The target is a phage tail protein from Sphingomonadales.

Target sequence: METPDPNQPQTDLQAQPEKAPVLEHVPLQEPIRRGTQVIASIDVRKPKAKELRGLTLQAIQQGEVNTMIALIPRITVPPLLPHEVEEMDPADLLSLGGAISGFFYTSADKEMLAKVLGQIEQETPNS

Starting minibinder: SEEESEEERRREIRRASLKYAMNRSPFNAFQRFRESGGGSEEDEERLFEEVKEIVKKYRKLMQ

Modelled complex:
Amino acid sequence: METPDPNQPQTDLQAQPEKAPVLEHVPLQEPIRRGTQVIASIDVRKPKAKELRGLTLQAIQQGEVNTMIALIPRITVPPLLPHEVEEMDPADLLSLGGAISGFFYTSADKEMLAKVLGQIEQETPNS
Amino acid sequence: SEEESEEERRREIRRASLKYAMNRSPFNAFQRFRESGGGSEEDEERLFEEVKEIVKKYRKLMQ
């Protein structure tokens, strides 16, 4: 239970389940068919370095289509096959790319987003 | 009914699409800031205001 914390409050609630990744849920406009099975939505997990192997971070950040076709099968639940991604509706591909982009925010990016949200709350008072 | 279920699914898709478009838009602003070196106070203020406008747009669309 003892964790050294340089000036941060400590709670046992910070011991979150490390094996339960945050998933982004993406409903599909065009469900993917596997014979009689239909995949109507996909969960996407944060990529790890092994799942980025062979891909460039620049192409991922730009949503480059060939890179998305390679990356998506590695990080989806259920795992998609490359040809299923190749046949995917373009709007669904963009949605998955957007979900993936959200995983690449740094701590500094998140801090600025938090400040932005706080200021928006101040700028839109109840009058 | 099947029509109501279909419309609910389309609304869910639209909300998710807007959510994920919002993710990409602020990300590009952060990446542009980092690629420019991100050094000046003017650049940081510009980034902050750009991100704020993106978030306001997203929140308005999510209503």
């Amino acid at each position: 239970m003892e964790t050294p914390d340089p000036n941060q409050p400590q709670t046992d609630l910070q011991a979150q389940p490390e094996k339960a990744p945050v998933l982004e849920h993406v409903p599909l406009q065009e469900p993917i068919r596997r014979g009689t099975q239909v995949i109507a939505s996909i969960d996407v997990r944060k990529p790890k370095a092994k799942e980025l192997r062979g891909l460039t971070l620049q192409a991922i950040q730009q949503g480059e289509v060939n890179t998305m076709i390679a990356l998506i099968p590695r990080i989806t639940v259920p795992p998609l096959l490359p040809h299923e991604v190749e046949e995917m509706d373009p709007a669904d591909l963009l949605s998955l790319g957007g979900a993936i982009s959200g995983f690449f925010y740094t701590s500094a990016d998140k801090e600025m987003l938090a400040k932005v949200l706080g200021q928006i709350e101040q700028e839109t008072p109840n009058s | 009914s099947e029509e109501e279920s279909e419309e609910e699914r389309r609304r869910e898709i639209r909300r998710a699409s807007l959510k994920y478009a919002m993710n990409r838009s602020p990300f590009n602003a952060f990446q542009r800031f980092r690629e420019s070196g991100g050094g000046s106070e003017e650049d940081e203020e510009r980034l902050f205001e750009e991100v704020k406008e993106i978030v306001k747009k997203y929140r308005k669309l999510m209503q």

Every structure and outcome here comes from computation, with nothing measured at the bench.

## Mutant 1: F48L and V51F

The binder is changed by F48L and V51F, and the predicted result is a large impairment of binding. In the baseline, here the starting design, Phe48 rests against target Met112, Lys115, Val116 and Gln119, while Val51 meets target Val116. The mutant cannot be placed reliably. Leucine may cover too little surface, or the new ring may crowd its neighbors.

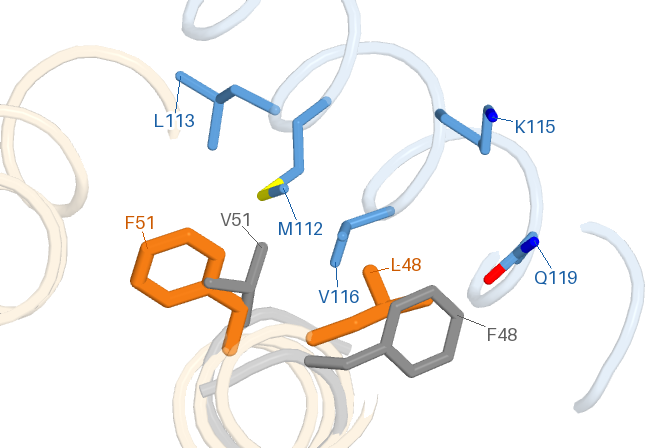
F48L and V51F near target Met112, Val116 and Gln119, with old side chains gray, new ones orange and target residues blue. Dashes in these pictures mark polar contacts in a single prediction; the text follows the consensus of the predictions, so the two can differ.

## Mutant 2: Y20A and P26N

Predicted binding under Y20A and P26N is greatly improved. Binder Tyr20 has an extensive footprint, including hydrogen bonds to target Glu24 and the His25 backbone, whereas Ala20 touches only target Ser95 and Gly98. Asn26, like the proline before it, only grazes the target.

These contacts do not explain the gain. A small side chain may let the first helix sit better, or removing proline may regularize it. Both substitutions enter the baseline.

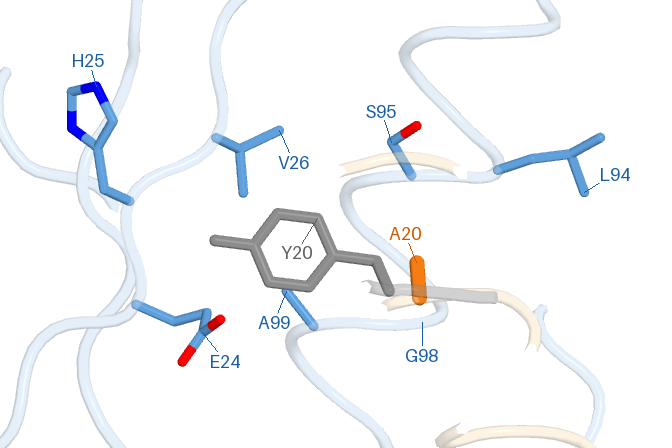
Y20A beside target Glu24, His25, Ser95 and Gly98.

## Mutant 3: K52L and K56R

Modelled binding strength for the K52L and K56R mutant seems level with the baseline. Leu52 keeps lysine's packing against target Val116 and Ile120 but loses the salt bridge to target Glu123, which Arg56 now supplies. The exchange may simply balance out, and the baseline stays.

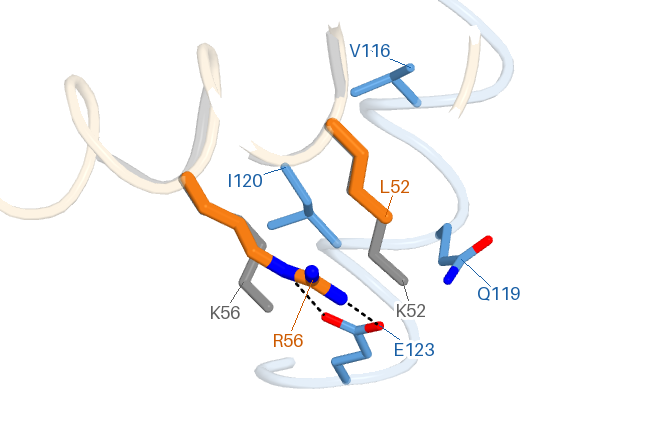
K52L and K56R with target Val116, Ile120 and Glu123.

## Mutant 4: F27Y and K52R

For predicted binding, F27Y with K52R is inconsequential. Tyr27 lies against target Gln61, Phe104 and Tyr105 as phenylalanine does, its hydroxyl adding no hydrogen bond. Arg52 retains the salt bridge to target Glu123 but leaves target Ile120. Neither conservative substitution is kept.

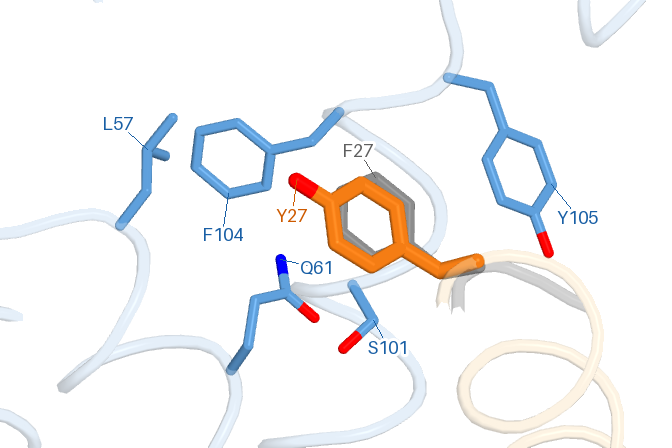
F27Y next to target Gln61, Phe104 and Tyr105.

## Mutant 5: A20V and F27W

As far as computed binding goes, A20V with F27W is strongly detrimental. Val20 touches the same target residues as alanine, Ser95 and Gly98. Trp27 loses target Phe104, and binder Gln31 loses target Gln61. Both substitutions add bulk, so either could hinder a close approach. The pair is dropped.

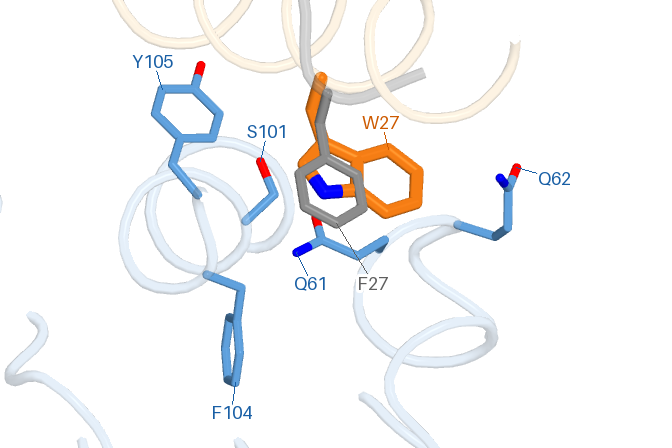
F27W among target Gln61, Phe104 and Tyr105.

## Mutant 6: R24L and F30M

With R24L and F30M, the prediction is impaired binding. Position 24 makes only glancing contact with either side chain. Phe30, however, spans target Tyr105, Asp109, Met112 and Leu113, of which Met30 retains just Asp109. A flexible chain probably covers this largely hydrophobic patch less well than a flat ring, though R24L may contribute. The baseline is unchanged.

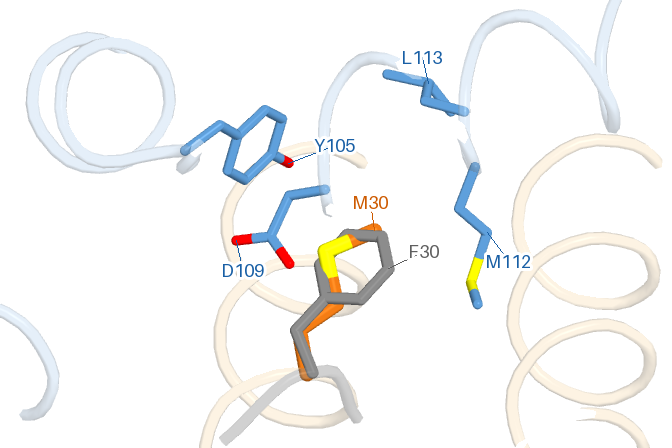
F30M facing target Tyr105, Asp109, Met112 and Leu113.

## Mutant 7: R9P and E12R

Under R9P and E12R, modelled binding is weakened. Arg9 hydrogen-bonds to the target backbone at Leu28 and Ala40; proline cannot donate such bonds and makes no lasting contact. Arg12 only brushes target Pro27, against which Glu12 packs. This end of the helix seems to lose its grip, and neither substitution is kept.

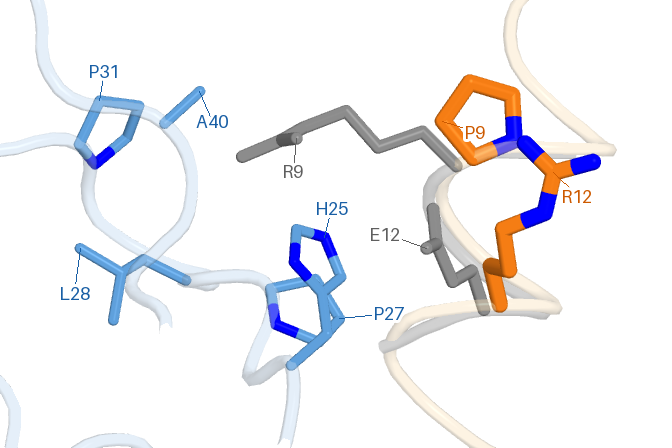
R9P and E12R near target Pro27, Leu28 and Ala40.

## Mutant 8: K52E and V55T

The K52E and V55T mutant is predicted to bind about as strongly as the baseline. Glu52 replaces a salt bridge with a like charge near target Glu123, yet still touches target Val116. Thr55, shaped like valine, keeps target Val116 and Ile120, and binder Arg59 gains target Leu117. Charge at position 52 appears to matter little. The baseline stands.

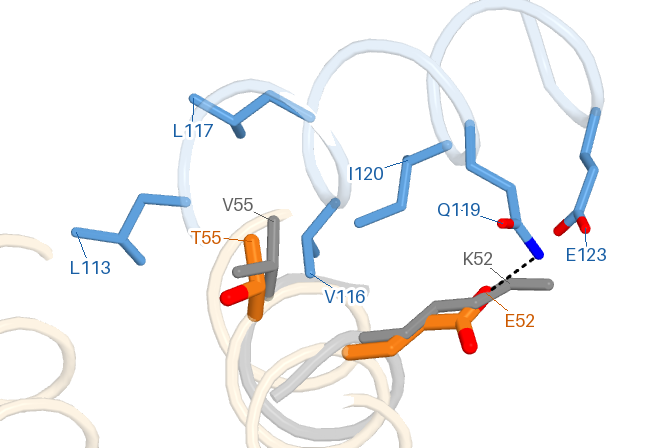
K52E and V55T along target Val116, Ile120 and Glu123.

## Mutant 9: A20Y and N23L

A20Y together with N23L is very harmful to predicted binding. No dependable arrangement of the complex emerges. Tyrosine restores bulk where Ala20 meets target Ser95 and Gly98, and leucine lacks the amide with which Asn23 hydrogen-bonds to target Tyr105. Either could be responsible, and both are discarded.

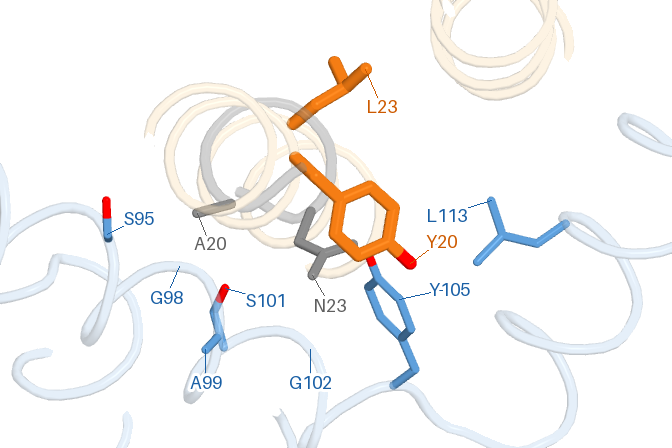
A20Y and N23L, laid onto the baseline's pose, near target Ser95, Gly98 and Tyr105.

## Mutant 10: A16R and F27P

In the model, A16R with F27P is severely detrimental to binding. The binder's position on the target becomes uncertain. Arginine may not fit where Ala16 meets target Pro27, while proline removes the Phe27 ring and risks kinking the binder's helix. The baseline holds.

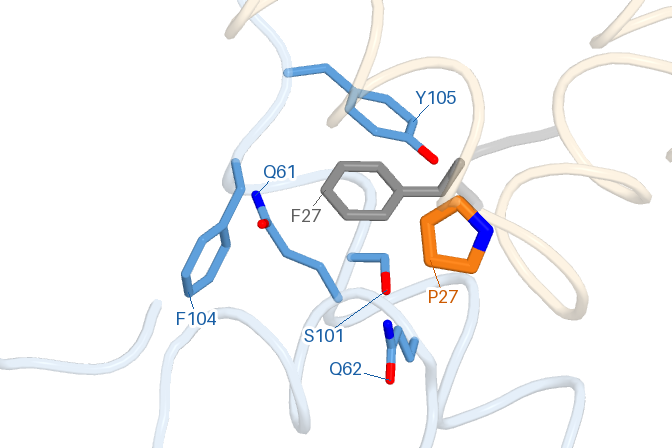
F27P beside target Gln61, Phe104 and Tyr105.

## Mutant 11: A20R and R24L

The binder receives A20R and R24L, and a large loss of binding is predicted. Yet Arg20 adds a salt bridge to target Glu24, a hydrogen bond to the target's His25 backbone and packing on target Ala99, while Leu24 reaches target Leu94. The contacts do not account for the loss. Arg20 does resemble the original tyrosine in reach, again suggesting that bulk here is costly. Neither substitution is retained.

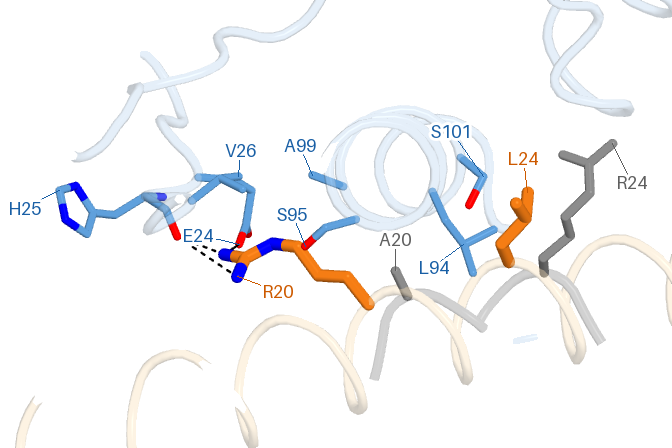
A20R and R24L with target Glu24, His25, Leu94 and Ala99.

## Mutant 12: S17Q and F27S

Under S17Q and F27S, computed binding is improved. Ser17 scarcely reaches the target, but the longer Gln17 hydrogen-bonds to target Gln29. Ser27 gives up the ring's packing on target Gln61, Phe104 and Tyr105.

Nearby, binder Asn26 now packs on target Tyr105, and binder Asn23 loses its backbone hydrogen bond to that residue but gains packing and a backbone partner at target Gly98. The new bond, a resettled helix or both could explain the gain. This mutant becomes the baseline.

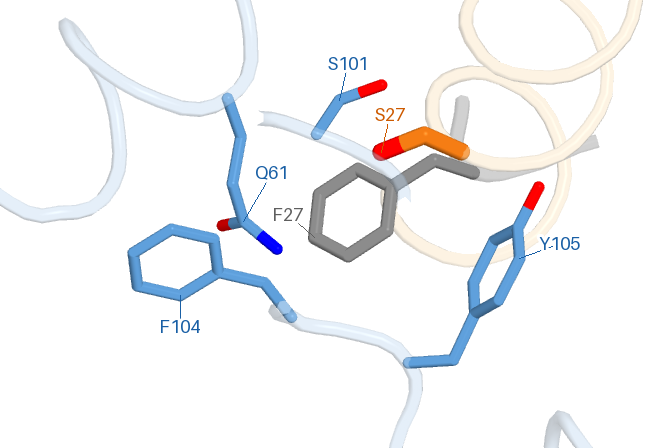
F27S near target Gln61, Ser101, Phe104 and Tyr105.

## Mutant 13: N23Q and F48T

Predicted binding strength for N23Q with F48T is lower than the baseline's. Gln23, one carbon longer, loses asparagine's hydrogen bond to the target's Gly98 backbone and bonds to target Tyr105 only through backbone. Thr48 keeps target Met112 but cannot reach Lys115, Val116 or Gln119. Both losses plausibly matter, and the pair is set aside.

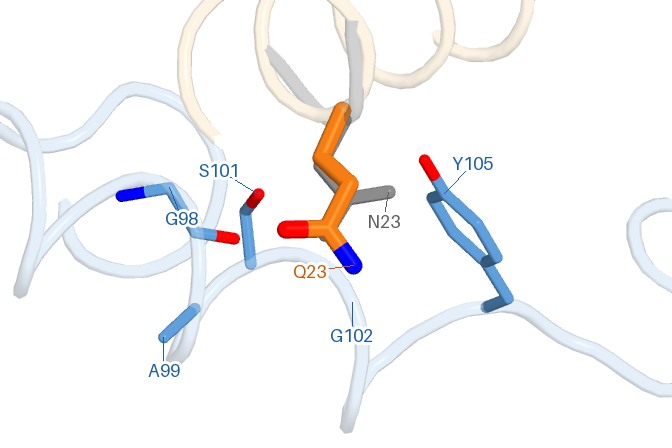
N23Q beside target Gly98, Gly102 and Tyr105.

## Mutant 14: K19H and F30H

For modelled binding, K19H with F30H is very damaging. The complex has no trustworthy geometry. Histidine is shorter than lysine and mostly uncharged, a poor replacement in the salt bridge from Lys19 to target Glu24. At position 30 it keeps a ring, but a polar one that may suit target Met112 and Leu113 badly. The baseline remains.

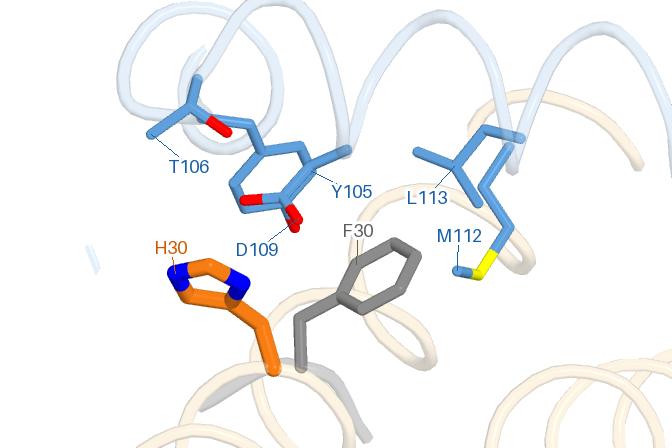
F30H with target Tyr105, Asp109, Met112 and Leu113.

## Mutant 15: I13E and R34E

Where predicted binding is concerned, I13E with R34E is highly detrimental. Ile13 packs along target Pro27, Leu28 and Gln29, and Arg34 pairs with target Asp109; neither glutamate holds a contact. The binder shifts, its Arg9 and Arg59 losing their bonds to target Leu28 and Glu121. Charging a hydrophobic contact and reversing a paired charge could both be costly. Neither is kept.

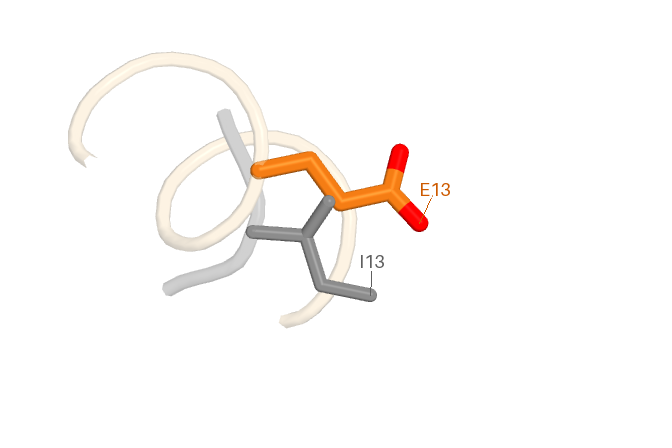
I13E, with the old binder laid onto the new pose and no target residue close enough to draw.

## Mutant 16: K19M and F30A

After K19M and F30A, the model predicts much weaker binding. Again the binder finds no convincing placement. Met19 cannot form a salt bridge with target Glu24, and Ala30 removes the ring covering target Tyr105, Met112 and Leu113. Every replacement of Phe30 accompanies a loss, even with Lys19 intact, which points to the ring without clearing position 19. The baseline is retained.

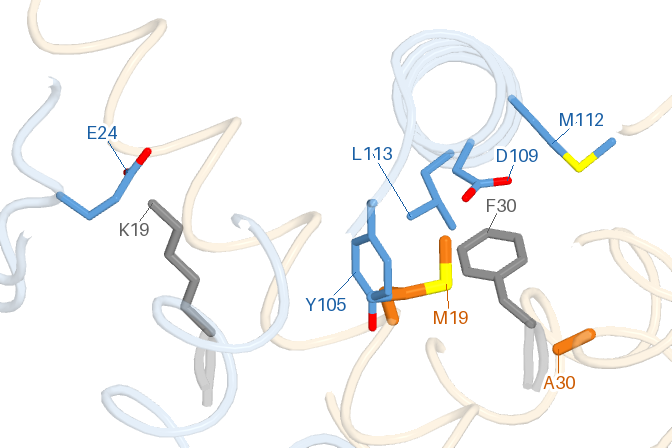
F30A and K19M near target Glu24, Tyr105, Met112 and Leu113.

## Mutant 17: R34Q and E44H

Under R34Q and E44H, predicted binding is preserved. Gln34 loses the salt bridge to target Asp109, and binder Phe30 slips off target Met112. His44, like glutamate, merely skims that methionine. The bridge thus seems dispensable, so the loss in mutant 15 more likely reflects I13E or repulsion from Glu34. The baseline does not change.

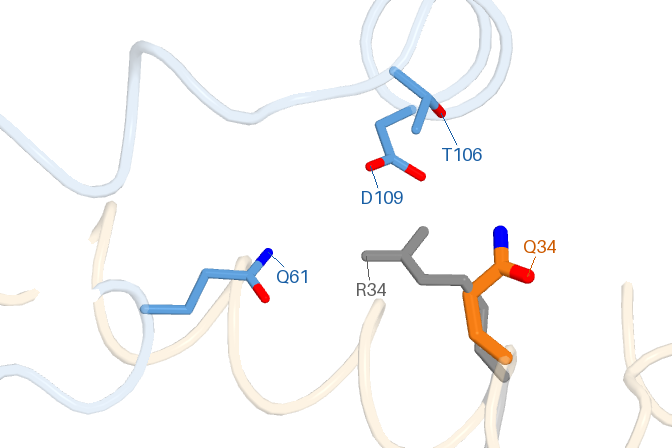
R34Q near target Gln61, Thr106 and Asp109.

## What the predictions favor

The best design is mutant 12, carrying S17Q, Y20A, P26N and F27S. Its modelled interface is confident, and it is predicted to bind far better than the start.

Final minibinder: SEEESEEERRREIRRAQLKAAMNRSNSNAFQRFRESGGGSEEDEERLFEEVKEIVKKYRKLMQ

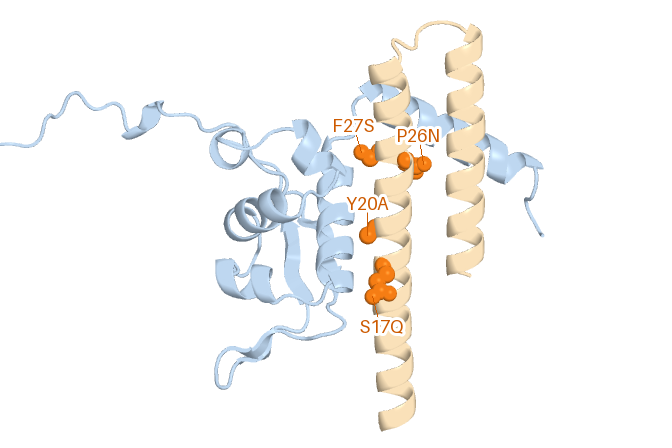
The final complex, target pale blue and binder pale orange, with side chains that differ from the start as orange spheres.

Because substitutions come in pairs, preferences at single positions are inferences. The predictions favor hydrophobic anchors on the binder: Ile13 against target residues 27 to 29, Phe30 over target Tyr105, Met112 and Leu113, and Phe48 along the target helix from Met112 to Gln119. Between these, they favor small side chains, with Ala16 at target Pro27 and Ala20 at target Ser95 and Gly98. Binder position 27 needs no ring.

Polar groups appear most useful where their reach fits: binder Arg9 to the target's Leu28 backbone, Gln17 to target Gln29, Asn23 to target Gly98 and Tyr105, and possibly Lys19 to target Glu24. The salt bridges from binder positions 34 and 52 seem optional.

The predictions disfavor bulk at binder position 20, proline in the first helix, and smaller or more polar replacements for the hydrophobic anchors. Extra contacts alone do not ensure better predicted binding to this target.